# Shaping a nanobody against a Bacteroidota translation initiation factor

Target, a translation initiation factor from Bacteroidota (possibly a single domain): MVYSTDPDFDFSTPDEEVEELPPEAQPLRIRLDRKGRKGKEVTLVSGFVGPEGRLQELGKWLKGQCGTGGSVKEGEILLQGDHREKVLQLLLKNGYAKTRKQG

Starting nanobody: EVQLLESGGGLVQPGGSLRLSCAASGFTEDTGYQSWVRQAPGKGPEWVSGISIEIGRTYYADSVKGRFTISRDNSKNTLYLQMNSLRAEDTAVYYCARLVVDEGYTPSDYRGQGTLVTVSS

In silico complex, binder last:
């Protein structure tokens, strides 16, 4: 005879978050932002379609690969410095085939 | 010359299991994105699952989450799809696919000839 246990103790059930597009369908875009930053440049990656947590994981991986600081905010990954070319190559190699630079 | 060859398809009853294999040859690197795509009769292609080797991440369509598992055997350069709890709607030709990025920004997209999975009573 079992006593009542919290049925929500484990969140292994499927989430109802936005479905993540496969990498090859992600419409990622990479841009450099230097406006209003007093000579500091940041690389921005936008266009991700999927759960916020998955974007945060991608951002963490990119930060590690570029050896830089950064954050994820409002659906975009921010990396300190100009890493546009490196980020493009990393994303293309890892299945994000629609990734392109915006300037 | 690059080649992808799928195998492991067949006829299985609902609730059954199959493991698909994809043998790759001729590729110079084994570090890119690899995936399974299926096409049911009369339908367009449907992405099923993918694995990004360098990121170490797997991806699944909602329709197969919890039932299918993508994996690789690095020593054999072979991609697998373990399919459990099969349903009639899983009936399709299954293709493995690989993106290769060499020089420049234009990736090359490769795909095998497919292996048929039929789920029927």
């Amino acid at each position: 005879m079992v006593y009542s246990t919290d049925p929500d103790f484990d969140f292994s059930t499927p989430d109802e978050e936005v479905e993540e597009l496969p990498p090859e369908a992600q419409p990622l875009r990479i841009r450099l932002d230097r406006k209003g930053r007093k000579g500091k440049e940041v690389t921005l990656v936008s266009g991700f379609v999927g759960p916020e947590g998955r974007l945060q994981e991608l951002g963490k991986w990119l930060k590690g690969q570029c050896g830089t600081g950064g954050s994820v905010k409002e659906g975009e990954i921010l990396l300190q410095g100009d890493h546009r070319e490196k980020v493009l190559q990393l994303l293309l190699k890892n299945g994000y085939a629609k990734t392109r630079k915006q300037g | 010359e690059v080649q992808l060859l799928e195998s492991g398809g067949g006829l299985v009853q609902p609730g059954g299991s199959l493991r698909l294999s994809c043998a790759a040859s001729g590729f110079t690197e084994d570090t890119g994105y690899q995936s399974w795509v299926r096409q049911a009769p009369g339908k367009g292609p449907e992405w099923v699952s993918g694995i990004s080797i360098e990121i170490g991440r797997t991806y699944y369509a909602d329709s197969v989450k919890g039932r299918f598992t993508i994996s690789r055997d690095n020593s054999k350069n072979t991609l697998y799809l373990q399919m459990n709890s099969l349903r009639a709607e899983d009936t399709a030709v299954y293709y493995c696919a690989r993106l290769v990025v060499d020089e420049g920004y234009t990736p090359s997209d490769y795909r095998g000839q497919g292996t048929l999975v039929t789920v029927s009573s």

The site is largely helical. The target offers nonpolar surface at P23, L58, W61, L88 and L92, among charged residues such as E24, R54, E57 and K93. Its N94 leads into a loop containing G95, Y96 and A97. Numbering is sequential along each chain and follows no antibody scheme.

All structures and binding effects described here are computed and would need testing by experiment. Each candidate is made from and compared with the template, the best design so far, initially the starting nanobody.

## 1. Y33N/L99I

Y33N/L99I is predicted to impair binding greatly. In the template, Y33 in CDR1 rests against target P23, E24 and G95 and hydrogen-bonds to E24, while L99 in CDR3 also meets G95. The candidate cannot be placed reliably. Asparagine probably covers less of this surface, but either edit could be responsible.

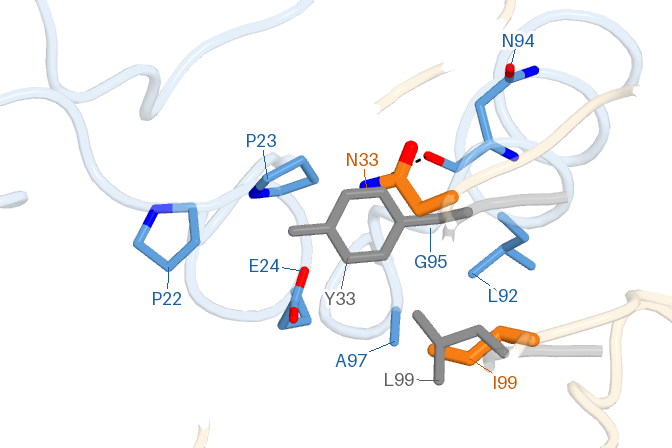
Y33N/L99I near target P23, E24 and G95, with old side chains in gray, new ones in orange and target residues in blue. Only one of the repeated predictions is pictured each time, with dashes for its possible hydrogen bonds; the text follows the consensus of the predictions, so the two can differ.

## 2. Y33V/R57E

Y33V/R57E gives a large predicted loss. The template's R57, in CDR2, forms a salt bridge with target E57 but lies near the positive target R54. Glutamate could swap one repulsion for another, while valine at 33 lacks tyrosine's ring and hydroxyl. With no dependable model of the complex, both explanations remain inferences.

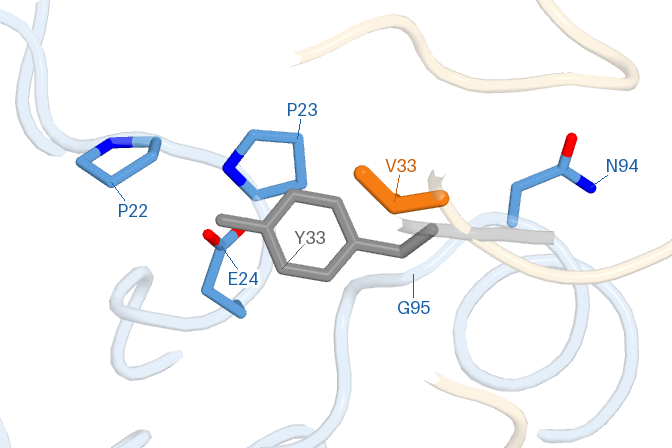
Y33V beside target P23, E24 and G95.

## 3. S35P/R57Y

S35P/R57Y makes a far poorer predicted binder. S35 in CDR1 has no consistent target contact, although proline could strain the backbone there. Tyrosine at binder position 57 cannot keep arginine's salt bridge. The candidate's placement is too uncertain for contacts to distinguish these possibilities.

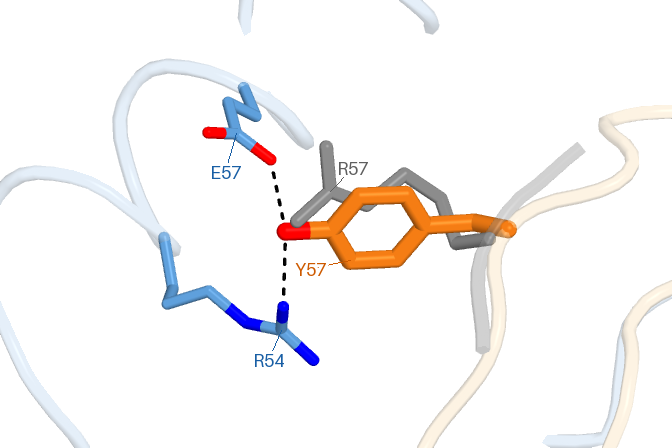
R57Y beside target R54 and E57.

## 4. E29D/S35P

E29D/S35P leaves predicted binding about the same, and the template stays. In CDR1, aspartate gives up a glancing contact with target K93, and proline just reaches target E24. Binder V101 also stops packing against K93. Proline's apparent tolerance here points to R57Y as the likelier problem in candidate 3.

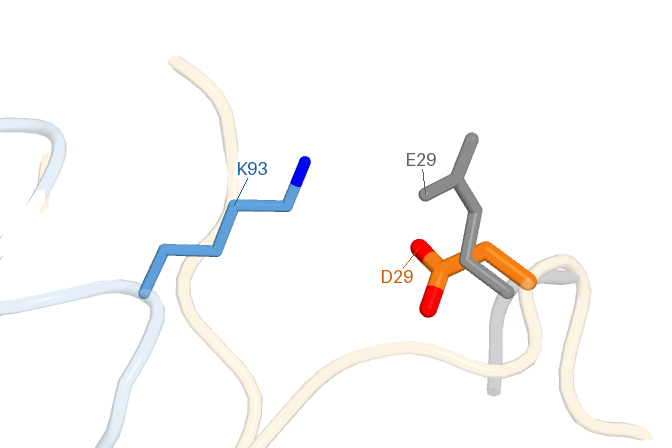
E29D near target K93.

## 5. I55T/V101I

I55T/V101I is predicted to impair binding severely. In the template, I55 in CDR2 lies against target W61 and N94, and V101 in CDR3 against target L92 and K93. Threonine may supply too little nonpolar surface, or isoleucine may crowd the helix. No trustworthy pose is available to settle this.

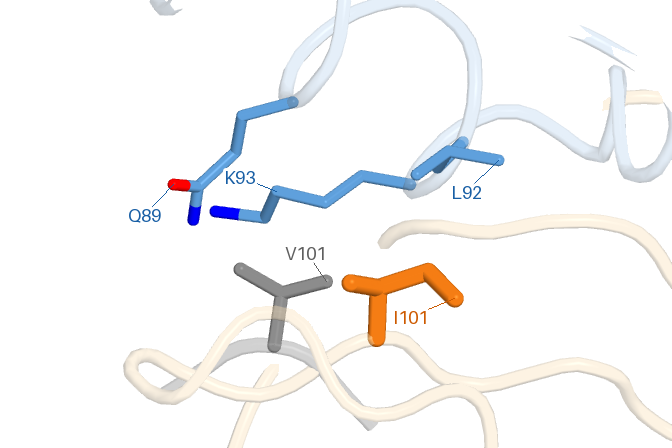
V101I beside target Q89, L92 and K93.

## 6. T31D/V101W

T31D/V101W is a poorer predicted binder. The template's T31, in CDR1, only grazes target K93. Aspartate might attract that lysine, whereas tryptophan may be too bulky for valine's place beside target L92. The new arrangement is uncertain, so the cause stays open.

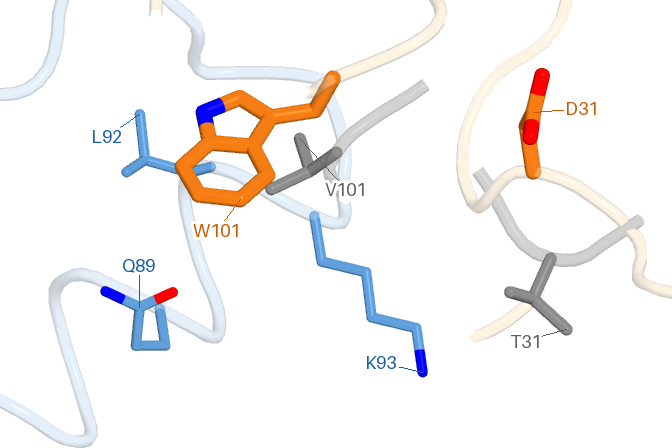
T31D/V101W near target Q89, L92 and K93.

## 7. I55L/Y59W

I55L/Y59W is predicted to improve binding and becomes the template. Both edits lie in CDR2. Leucine keeps isoleucine's contact with target W61 and trades N94 for L58 and Y96, suggesting that its branching suits this nonpolar patch. Tryptophan retains tyrosine's packing against target P23, leaves R54 and hydrogen-bonds to E20. Either edit or both may contribute.

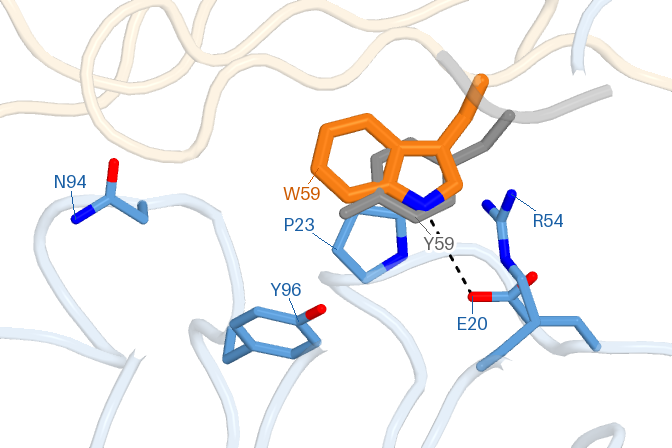
Y59W among target E20, P23, R54 and Y96.

## 8. L55R/R57Q

L55R/R57Q brings a predicted loss. Arginine at 55 keeps target W61 but loses L58 and Y96. Glutamine forfeits the salt bridge and only brushes target R54 and E57. Hydrogen bonds also rearrange elsewhere, with binder S52 losing its bond to target N94. These polar replacements seem to cover the patch poorly.

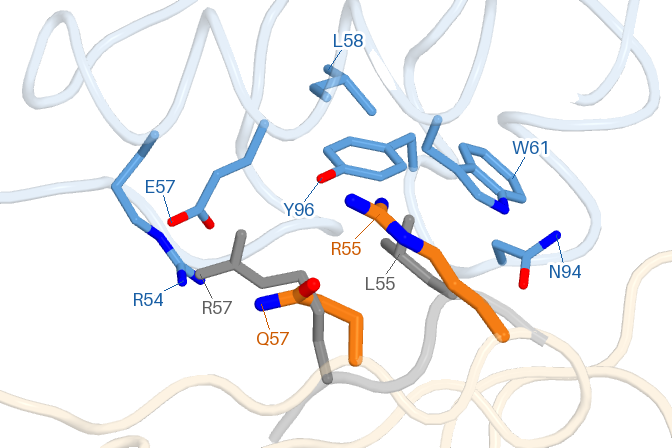
L55R/R57Q facing target R54, E57, L58 and W61.

## 9. W59Y/Y105N

W59Y/Y105N is predicted to impair binding. Restoring tyrosine at 59 exchanges the hydrogen bond to target E20 for one to Y96. In CDR3, asparagine at 105 still meets target Q89 and L92 but no longer reaches L88. Larger side chains may help at both positions, though their effects are not separated.

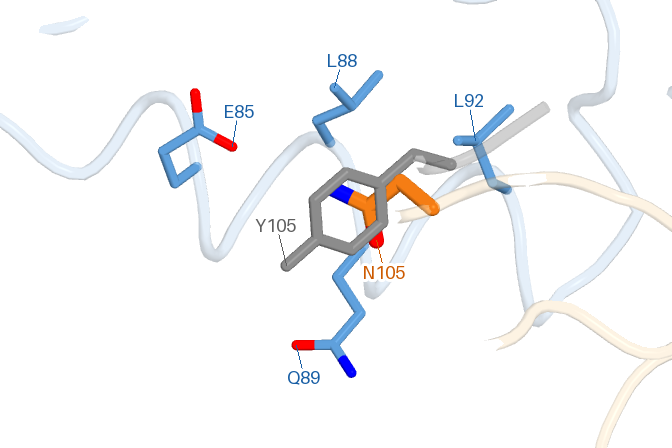
Y105N beside target E85, L88, Q89 and L92.

## 10. R57F/D109Y

R57F/D109Y yields a large predicted gain, and both edits carry forward. Phenylalanine sacrifices the salt bridge but lies against target R54, E57 and L58 without bringing positive charge near R54. In CDR3, tyrosine hydrogen-bonds to target E24, where D109 had no lasting contact. Better packing and reduced repulsion plausibly work together.

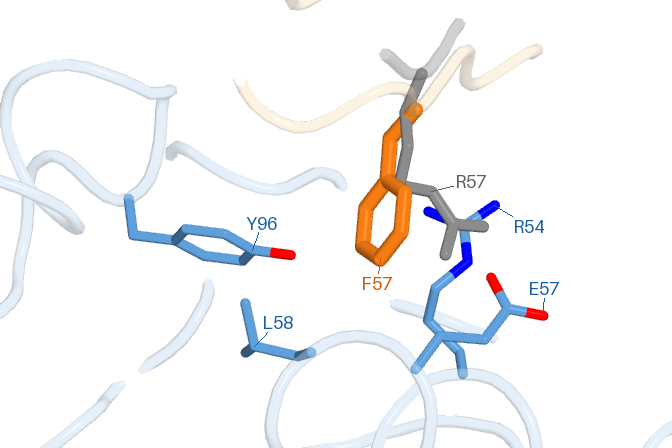
R57F among target R54, E57, L58 and Y96.

## 11. G32Q/P107V

G32Q/P107V is a better predicted binder and becomes the template. Glycine in CDR1 scarcely reaches target K93 and N94, whereas glutamine packs against both. In CDR3, valine keeps proline's faint contact with target A97 and adds an equally faint one with L92. Glutamine's added surface is a plausible explanation, although neither edit is tested alone.

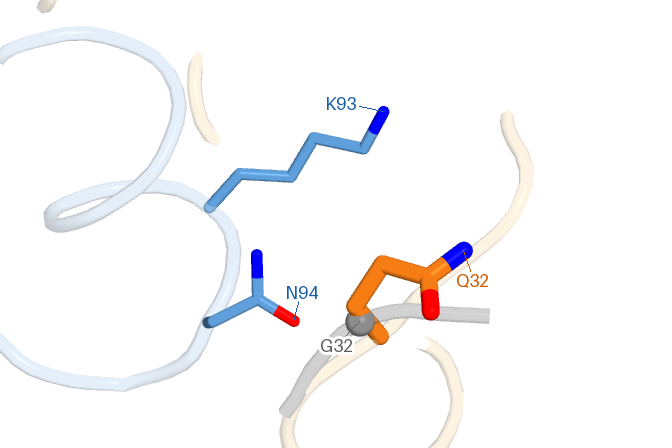
G32Q beside target K93 and N94.

## 12. Y33I/F57N

Y33I/F57N causes a large predicted loss. It removes two binder rings: Y33, which spans target P23, E24, N94 and G95, and F57, which covers target R54, E57 and L58. No reliable complex emerges, but the smaller replacements probably cannot reproduce such broad packing.

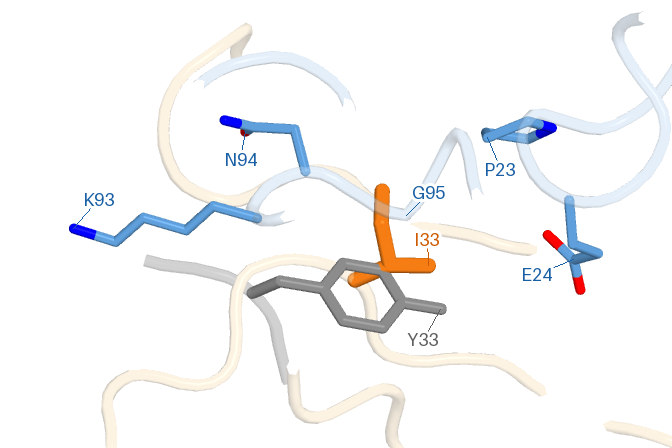
Y33I near target P23, E24, N94 and G95.

## 13. E54D/F57R

E54D/F57R is predicted to impair binding greatly. Shortening binder E54 in CDR2 preserves its backbone hydrogen bond to target W61 but removes its W61 packing, K93 salt bridge and N94 hydrogen bond. Arginine forms salt bridges with target E20 and E57, yet loses L58 and returns positive charge beside R54. The new bridges apparently fail to compensate.

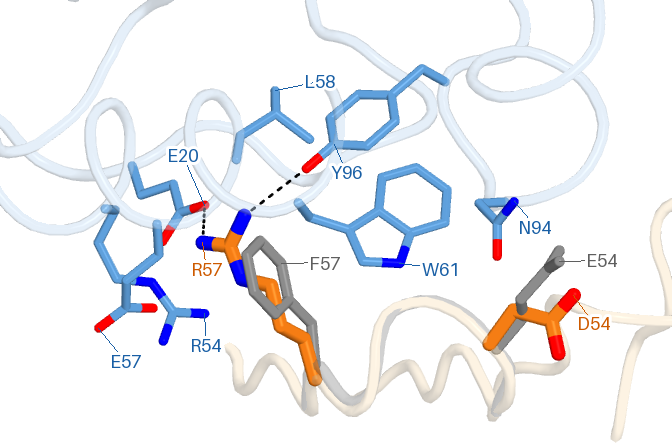
E54D/F57R among target E20, R54, E57, W61 and N94.

## 14. V107T/Y109R

V107T/Y109R leaves predicted binding essentially unchanged, so the template is kept. Threonine, like valine, makes only marginal contact with target A97. Arginine forms a salt bridge with target E24, which Y109 only skims in this template. The cost of stripping water from the charges may offset their attraction.

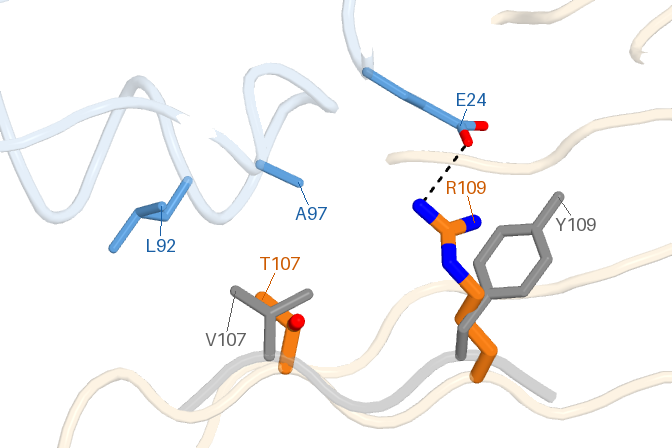
V107T/Y109R near target E24, L92 and A97.

## 15. S52R/L55F

S52R/L55F is a far poorer predicted binder. In CDR2, arginine replaces serine's hydrogen bond to target N94 with packing against W61 and N94. Phenylalanine keeps target W61 but loses leucine's contacts with L58 and N94, and binder E54 also parts from W61. The added bulk may push the loop out of position.

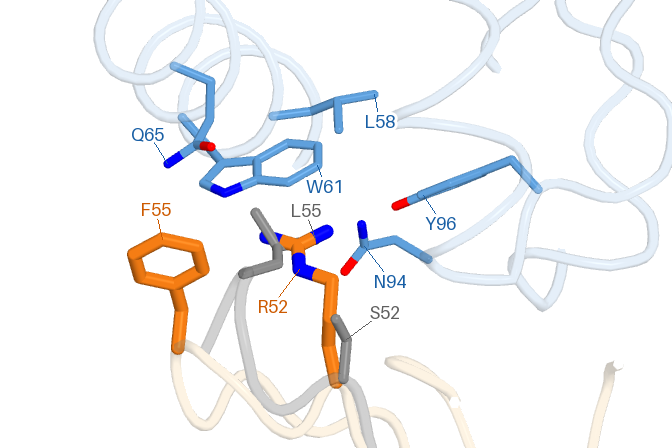
S52R/L55F near target L58, W61 and N94, with the old binder laid onto the new pose.

## 16. L55H/F57L

L55H/F57L produces a large predicted loss. Histidine packs against and hydrogen-bonds to target W61 but gives up L58 and N94. Leucine at 57 also meets W61, leaving target R54, E57 and L58. Gathering both side chains on one tryptophan seems a poor substitute for covering the wider patch.

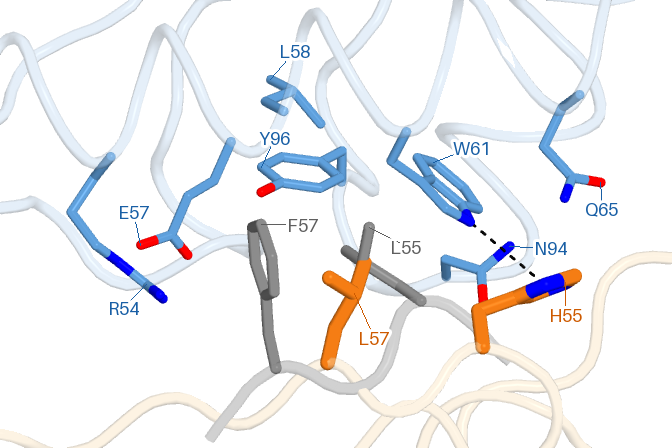
L55H/F57L facing target R54, E57, L58, W61 and N94.

## The best design and what the target favors

Candidate 11 is the best overall. It carries G32Q/I55L/R57F/Y59W/P107V/D109Y, has a confidently modelled interface and is a far better predicted binder than the starting nanobody.

Final sequence: EVQLLESGGGLVQPGGSLRLSCAASGFTEDTQYQSWVRQAPGKGPEWVSGISIELGFTWYADSVKGRFTISRDNSKNTLYLQMNSLRAEDTAVYYCARLVVDEGYTVSYYRGQGTLVTVSS

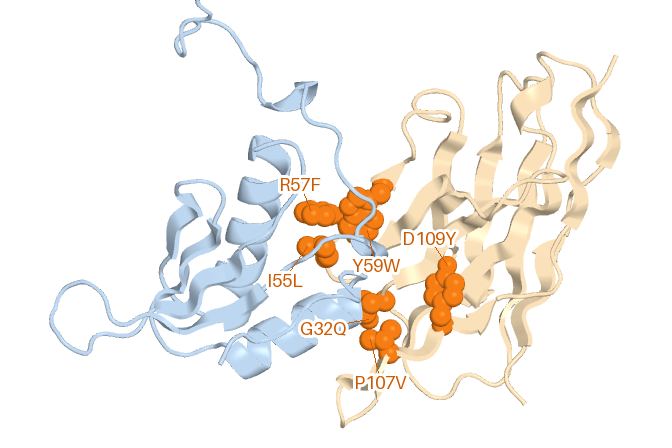
The whole final complex, with the target in pale blue, the binder in pale orange and side chains that differ from the start as orange spheres.

Because edits come in pairs, preferences at single positions are inferences. In the binder's CDR2, the predictions favor leucine at 55 against target L58 and W61, phenylalanine at 57 across target R54, E57 and L58, and tryptophan at 59 by target E20 and P23. Beside these, they favor a small hydrogen-bonding serine at 52 and a glutamate at 54, long enough to reach target K93 and N94.

Elsewhere in the binder, they favor glutamine at 32, tyrosine at 33 over target P23 and E24, compact valine at 101, and tyrosine at 105 along target L88, Q89 and L92. Binder positions 107 and 109 appear more tolerant.

The predictions disfavor shrinking binder residues 33, 54 or 105, enlarging 52 or 101, and putting polar or aromatic side chains at 55. At 57, charged, polar and smaller residues all accompany poorer predicted binding, as does even tyrosine. Overall, well-fitted packing flanked by hydrogen bonds appears to suit this target better than added salt bridges.